# Mutating a minibinder against a DUF551 domain-containing protein

The target is a DUF551 domain-containing protein from Paramuribaculum intestinale.

Target sequence: MTSTPITPSLLTTASLHHAEAVFPDIIKAISEQPWPKVRQYIADAFIAGAQYALSHLWISVEDDLPESNTDCIIYTHDDMGSVKMFAWFDGENFHGEQDDEIYHPEFWIPLSNLMQSNPSNP

Starting binder sequence: SEAYKRLQKLALELLDLGGELFEKKTSNAKELAEEAQENKEKEDGEDIVEKRAEKQRKEREKLEEEEEEKVEELQEAYEKWREERAERAR

The two are predicted to dock like this:
């Protein structure tokens, strides 16, 4: 096993697929509650979590790459374990911001995603 | 540089806080469903679950406020770092 599907600090498409897989069980549990207010509380909490996940996903390099000159944080592994660091994408490779070395990360997230003050409900 | 160090610290703290927020938000629904099931036959069951929901909401709001504060700080640090970077390129 090379990776876990969900971690506390790394939301990926796999994390979202797992949440979607359990969604029918949550909906069934909600429909079986005896109190309408409690049903609403459970629904609200779940929707808040799903909306947060959708706006904070780490992007797999297998799924997409950033535009050239995008400032981002990358998630990669080294001899010490997993590492998150600032990087930028030159159109071909990710460069570490501090050391300017080339990295081959598993995931990335653009800094712009972190700077939205409130994940919006359209 | 100090601008870069501050930017990095804020960004990494915000990522960790985001993971905590996700865990809290996703676990809240499950916890309420389980507690409602455990208390469905009790005379005060609805009140018990409502109090849990209110506690969860207050905890979420506190973390969301912390997140917004860090986002504002990150935006400021990012703008300063970009200005410093642009000046070096000239």

All structures and binding effects described here are computed predictions, not measurements.

## Glu20Arg, Phe22Val, Glu68Ser

In the binder's first helix, Phe22 rests against target Leu11, Tyr52 and Ala53; binder Glu20 and Glu68 only graze the target. The variant is predicted to bind about as tightly, so the starting design remains the parent. Of the three new residues, only Val22 holds a steady contact, with target Tyr52, suggesting that the ring is dispensable.

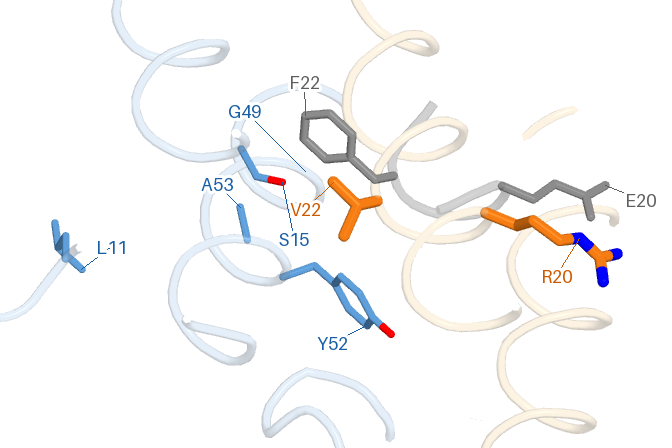
Phe22Val and Glu20Arg near target Leu11, Tyr52 and Ala53, with old side chains gray, new ones orange and target residues blue. Each close-up shows one of several predicted models, with close polar atoms joined by dashes; the description keeps to bonds found in a majority of the models.

## Phe22Ile, Glu23Val, Glu46Tyr

Binder Phe22 now changes alongside Glu23, which touches target Pro8, and second-helix Glu46, which touches target Trp35. The mutations are predicted to be tolerated but are not kept. Ile22 adds target Ser15 and His56, and Tyr46 adds target Lys37 and Val38, while Val23 makes little contact. The wider reach brings no evident net benefit.

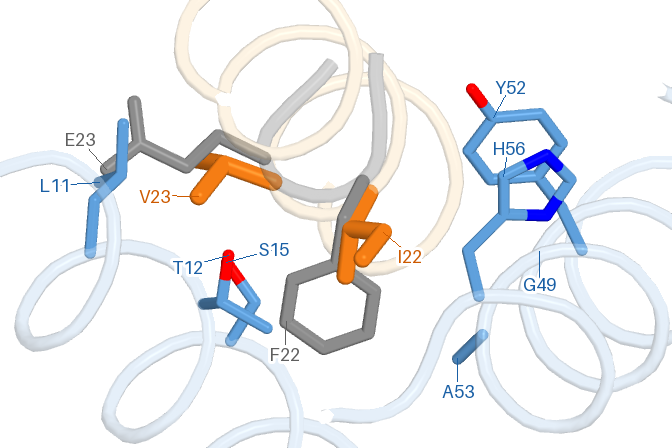
Phe22Ile and Glu23Val near target Leu11, Ser15, Tyr52 and His56.

## Leu32Asn, Glu50Lys, Tyr78Trp

Binder Leu32 and Glu50 both contact target Tyr41, while binder Tyr78 hydrogen-bonds to target Asp71 and lies against Leu111 and Met115. This combination is predicted to be severely damaging and is dropped. No reliable pose emerges; lost hydrophobic packing, charge reversal and the missing hydroxyl are all plausible causes.

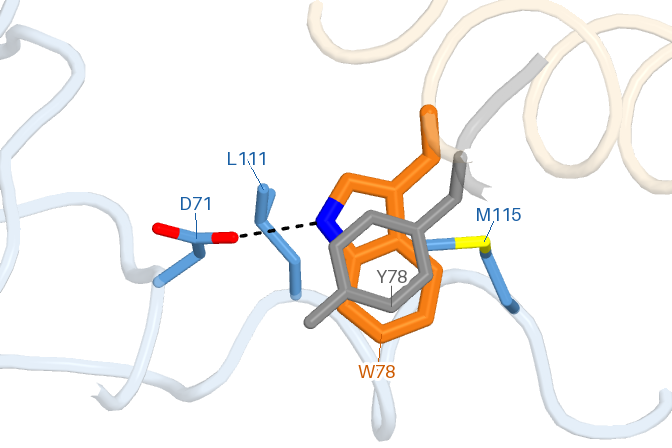
Tyr78Trp beside target Asp71, Leu111 and Met115.

## Tyr4Arg, Lys30Arg, Val71Gln

Binder Tyr4 touches target Phe86, Glu97 and Gln98, Val71 touches target Met115 and Ser117, and binder Lys30 has no steady partner. The variant is predicted to bind more tightly and becomes the parent. Arg4 stays beside target Glu97, where its positive charge may help. Arg30 and Gln71 make little contact, so the source of the gain is unclear.

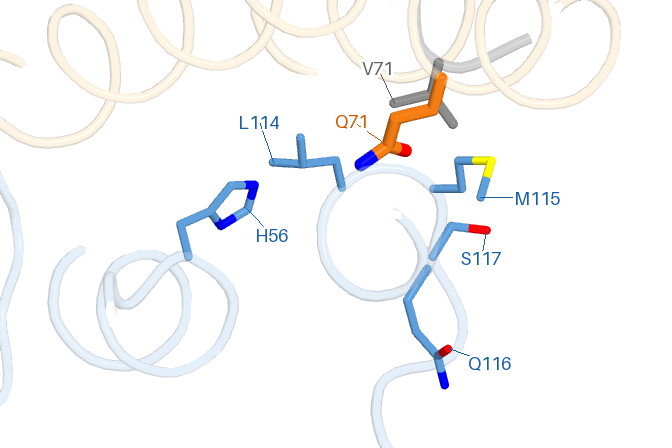
Val71Gln near target His56, Leu114, Met115 and Ser117.

## Glu46Lys, Val49Glu, Gln75Ala

These second-helix residues contact target Trp35, Val38 and Met115, respectively. Replacing them is predicted to impair binding greatly, and the parent stands. The binder cannot be placed reliably, perhaps because Glu49 brings a charge against the target's hydrophobic Val38.

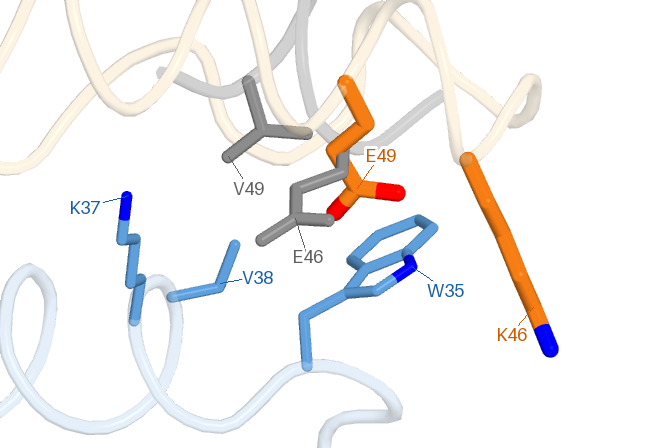
Val49Glu and Glu46Lys, overlaid on the parent's pose, near target Trp35, Lys37 and Val38.

## Glu46Ser, Glu50Asp, Tyr78Leu

Binder Glu46 and Glu50 lean on target Trp35 and Tyr41, and Tyr78 bonds to target Asp71. Predicted to bind far more weakly, the variant is discarded. Its pose is uncertain, but leucine cannot supply that hydrogen bond, and the shorter side chains may miss the target's rings.

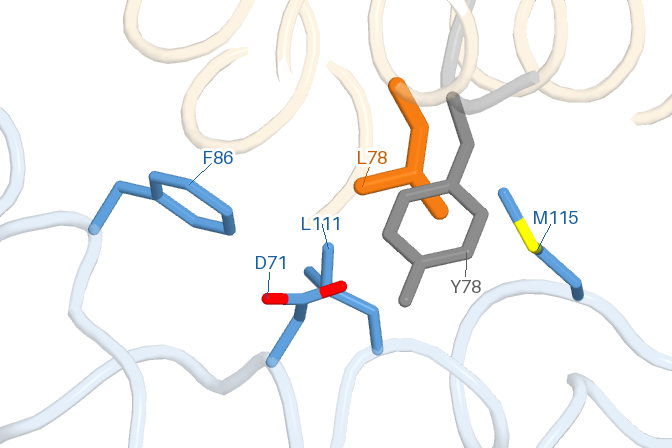
Tyr78Leu among target Asp71, Phe86, Leu111 and Met115.

## Leu7Val, Leu14Val, Gln75Ile

Binder Leu7, Leu14 and Gln75 sit against target Phe86, Leu114 and Met115, respectively. The mutations are predicted to be advantageous and carry forward. All three contacts persist, and binder Glu67 and Gln71 gain hydrogen bonds to target Asn118 and the Leu114 backbone. Isoleucine may suit the nonpolar methionine better than glutamine does, though its effect is not isolated.

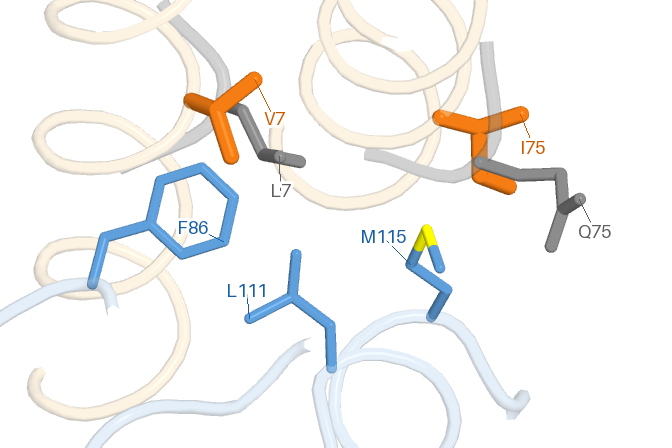
Leu7Val and Gln75Ile near target Phe86, Leu111 and Met115.

## Arg4Ile, Phe22Met, Glu46Arg

Binder Arg4 meets target Phe86, Glu97 and Gln98; Phe22 meets target Tyr52 and Ala53; Glu46 meets target Trp35. Predicted binding hardly changes, and the parent stays. Ile4 loses the phenylalanine and Met22 the tyrosine, but these positions keep their other contacts, suggesting that none demands a particular charge.

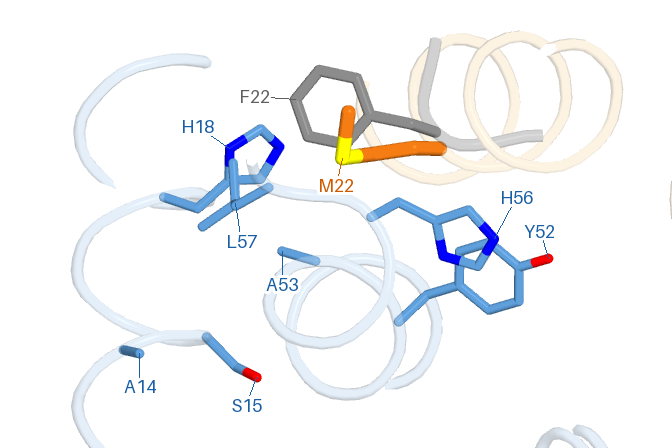
Phe22Met near target Tyr52, Ala53, His56 and Leu57.

## Ala11Pro, Leu74Thr, Ile75Asp

Binder Ala11 touches target Ile73, while Leu74 and Ile75 together cover target Leu114 and Met115. The set is predicted to be highly damaging and is left behind. No dependable complex is modelled. Proline may disrupt the first helix, and polar replacements probably suit this hydrophobic patch poorly.

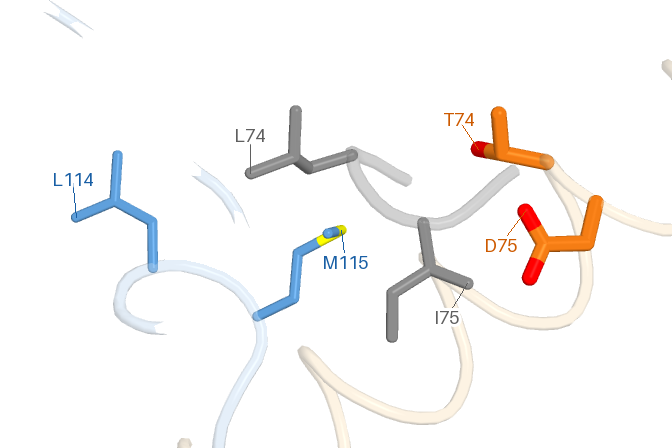
Leu74Thr and Ile75Asp, overlaid on the parent's pose, beside target Leu114 and Met115.

## Glu50Ser, Tyr78Gln

Binder Glu50 lies on target Tyr41, and Tyr78 spans target Asp71, Leu111 and Met115. The pair is predicted to impair binding sharply and is not kept. Ser50 only brushes the target, and Gln78 retains just target Met115, losing the hydrogen bond. Either loss could be responsible.

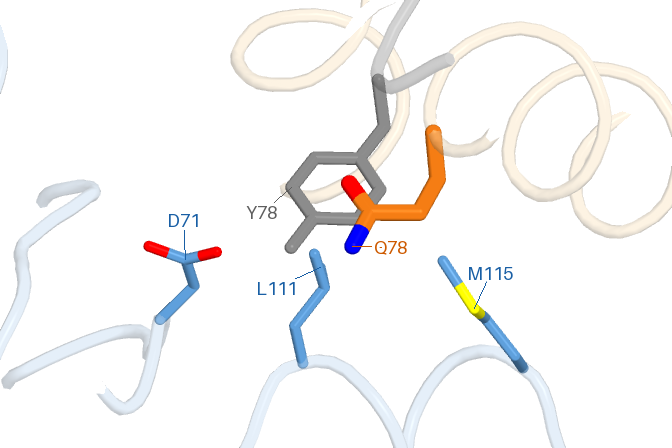
Tyr78Gln beside target Asp71, Leu111 and Met115.

## Phe22Leu, Lys25Glu, Leu32Met

Binder Phe22 and Lys25 share target Tyr52, and Leu32 contacts target Tyr41 and Ile42. These mutations are predicted to be tolerated, leaving the parent unchanged. Leu22 and Glu25 leave the tyrosine but touch target Gly49. Met32 keeps both partners, probably because it is similarly hydrophobic.

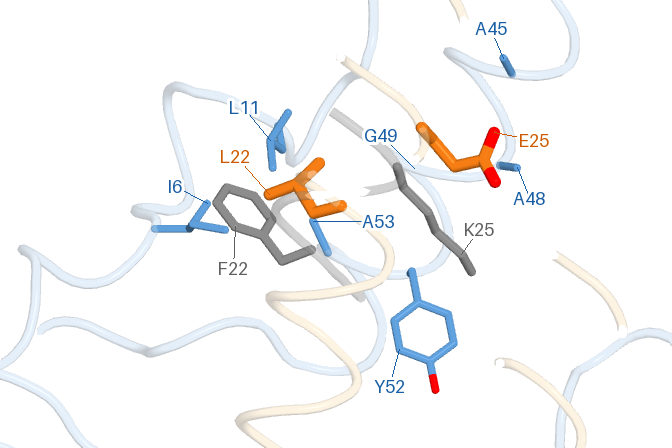
Phe22Leu and Lys25Glu near target Ala48, Gly49, Tyr52 and Ala53.

## Phe22Trp, Glu64Gln

Binder Phe22 rests on target Tyr52 and Ala53, while Glu64 skims target Asn121. The variant is predicted to bind much like the parent, which is retained. Trp22 adds a hydrogen bond to the target's Gly49 backbone, possibly offset by binder Leu21 losing target Tyr52.

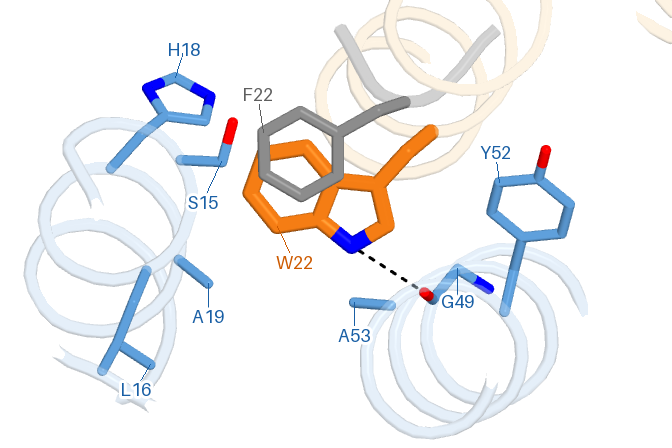
Phe22Trp near target Gly49, Tyr52 and Ala53.

## Arg4Lys, Ala36Asn, Leu74Val

Binder Arg4 lies by target Phe86 and Glu97, Ala36 grazes the target around Trp35, and Leu74 covers target Leu114 and Met115. The variant is predicted to bind much more weakly and is dropped. Without a trustworthy pose, reduced packing by Val74 and crowding by Asn36 remain guesses.

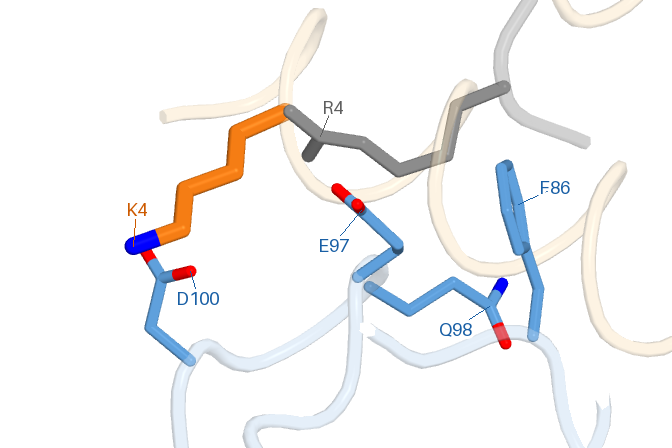
Arg4Lys, overlaid on the parent's pose, near target Phe86, Glu97 and Gln98.

## Arg4Lys, Leu15Val, Trp81Arg

Arg4Lys recurs with changes to binder Leu15, which contacts target Trp58, Ile73 and Leu114, and binder Trp81, which contacts target Asp71, Phe86 and Glu97. Together they are predicted to be very damaging, so the parent stands. The pose is again unresolved. Removing two large hydrophobic side chains is a likely cause, though Lys4 may contribute.

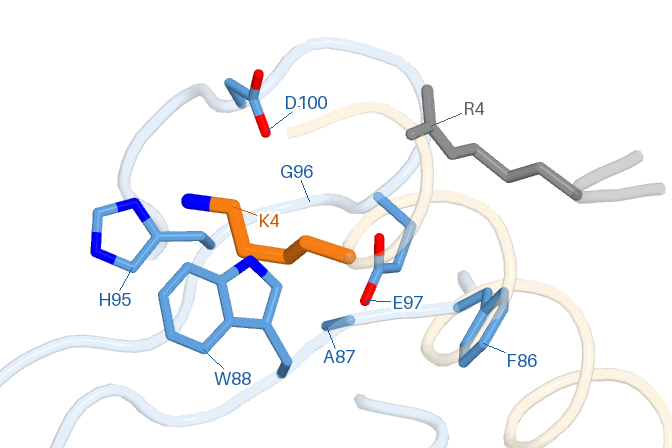
Arg4Lys, overlaid on the parent's pose, near target Phe86, Trp88 and Glu97.

## Phe22Ala, Lys25Gly, Arg60Phe

Binder Phe22 and Lys25 together cover target Gly49, Tyr52 and Ala53, whereas Arg60 scarcely reaches target Pro122. The variant is predicted to bind far more tightly and becomes the parent. Phe60 settles against target Ala48 and Tyr52, Ala22 keeps its position's contacts, and binder Glu64 gains a hydrogen bond to that tyrosine. Trimming the first helix may make room for the ring from the second.

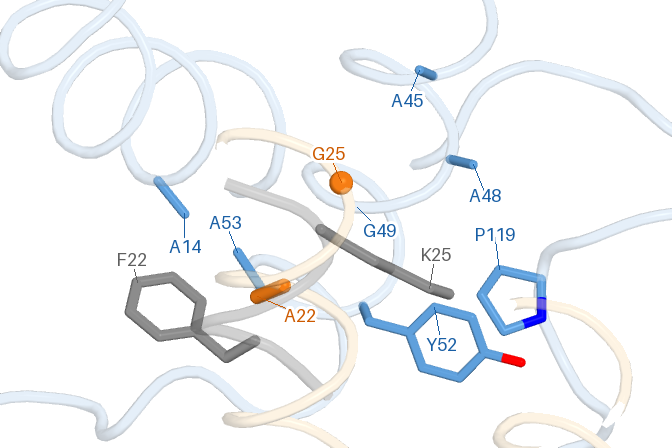
Phe22Ala and Lys25Gly near target Ala48, Gly49, Tyr52 and Ala53.

## Gly18Ala, Glu64Phe, Leu74Ile

Binder Gly18 brushes target Tyr52 and His56, Glu64 hydrogen-bonds to that tyrosine, and Leu74 contacts target Leu114 and Met115. The mutations are predicted to impair binding and are discarded. Ala18 rests on the histidine and Ile74 keeps both partners. Phe64 touches the tyrosine without the hydrogen bond, which may explain the decline.

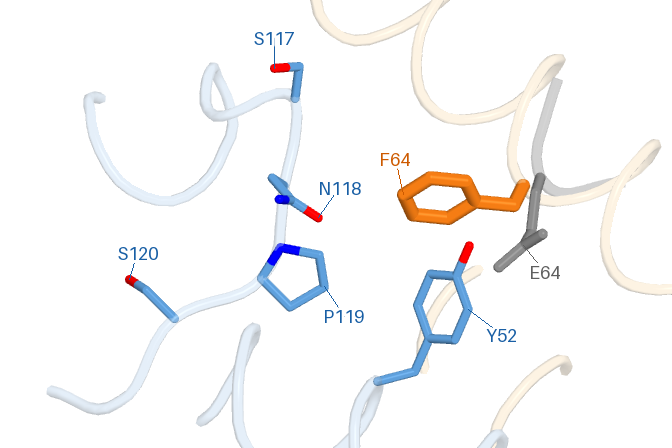
Glu64Phe near target Tyr52, Ser117 and Asn118.

## Gln8Glu, Ala29Leu, Leu32Tyr

Binder Gln8 bonds to the target's Phe86 backbone, while Ala29 and Leu32 together cover target Tyr41, Ile42 and Phe46. The variant is predicted to bind more weakly, and the parent stays. Glu8 keeps the bond, and Leu29 and Tyr32 add target Ile26 and Ala45, but binder Arg85 loses its salt bridge to target Asp71. The added bulk may shift the binder unfavorably.

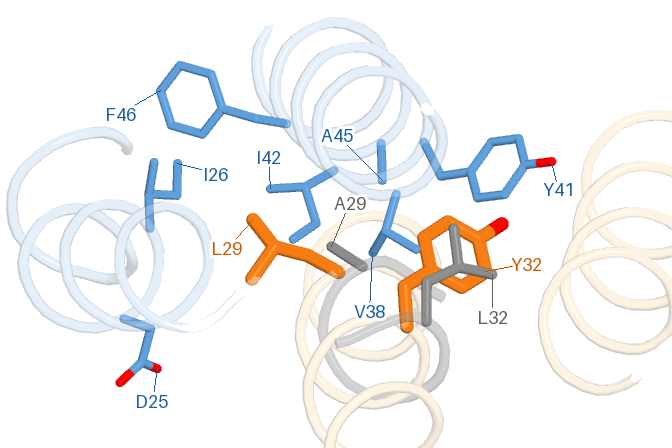
Ala29Leu and Leu32Tyr near target Ile26, Tyr41, Ile42 and Phe46.

## Leu15Gln, Ala22Ile

Binder Leu15 touches target Trp58, Ile109 and Leu114, and Ala22 touches target Tyr52 and Ala53. This pair is predicted to improve binding and carries forward. Gln15 preserves the packing, adds target Ile73 and hydrogen-bonds to the target's His56 backbone, which probably compensates for its polarity. Ile22 extends to target Leu57, so either mutation could supply the gain.

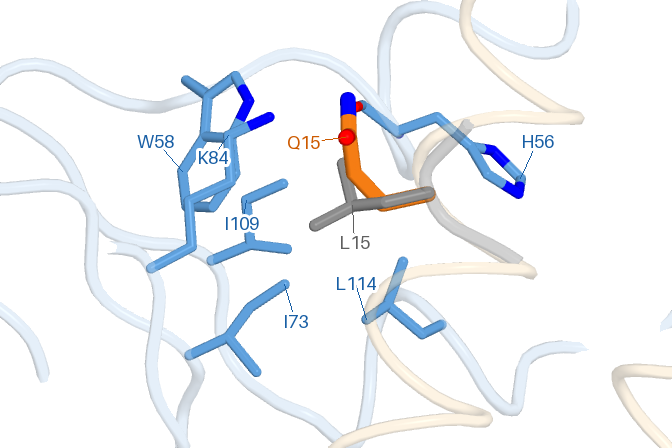
Leu15Gln among target His56, Trp58, Ile73, Ile109 and Leu114.

## Glu67Leu, Glu68Arg, Leu74Phe

Binder Glu67 hydrogen-bonds to target His56, binder Glu68 lacks a steady partner, and Leu74 covers target Leu114 and Met115. The changes are predicted to be tolerated but are not adopted. Leu67 trades the bond for contact with target Tyr52, Arg68 skims target Asn121, and Phe74 adds target Leu111; gains and losses may cancel.

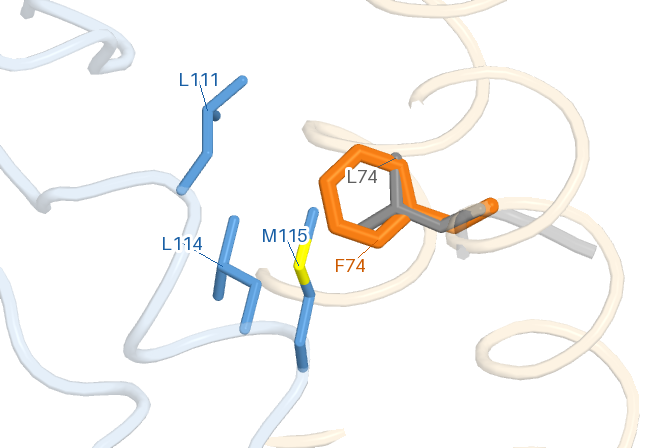
Leu74Phe beside target Leu111, Leu114 and Met115.

## What the predictions favor

The best design is the Leu15Gln, Ala22Ile variant, predicted to bind far more tightly than the start. Relative to the start, it carries Tyr4Arg, Leu7Val, Leu14Val, Leu15Gln, Phe22Ile, Lys25Gly, Lys30Arg, Arg60Phe, Val71Gln and Gln75Ile.

Final binder sequence: SEARKRVQKLALEVQDLGGELIEKGTSNARELAEEAQENKEKEDGEDIVEKRAEKQRKEFEKLEEEEEEKQEELIEAYEKWREERAERAR

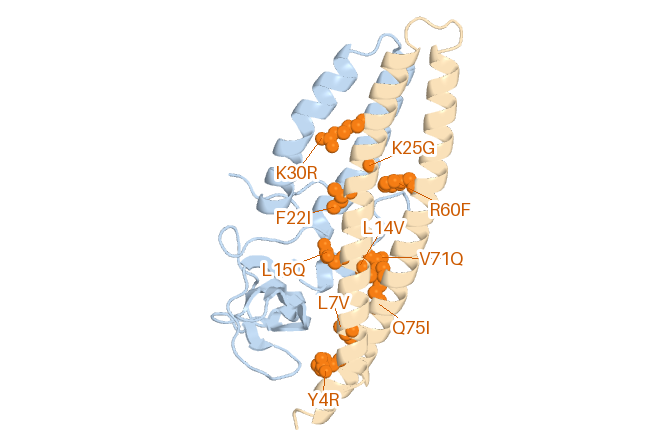
The final complex, with the target pale blue, the binder pale orange and side chains that differ from the start as orange spheres.

Because mutations come in groups, single-position preferences are inferences. The predictions favor hydrophobic binder residues at 14, 74 and 75 over target Leu114 and Met115, with binder Tyr78, Trp81 and Arg85 around target Asp71. Along the target's helical face from Val38 to Tyr52, they favor modest nonpolar residues at binder positions 29, 32 and 49, glutamate at 50, and phenylalanine at 60 paired with glycine at 25. Polar residues fit where they find hydrogen-bond partners, as binder Gln15, Glu64 and Gln71 do. Binder position 22 accepts nonpolar side chains of many sizes.

On the binder, the predictions disfavor replacing Glu50 and Tyr78 together, as well as combinations that introduce charge at 49, 75 or 81, proline at 11, extra bulk at both 29 and 32, or a β-branched residue (threonine, valine or isoleucine) at 74.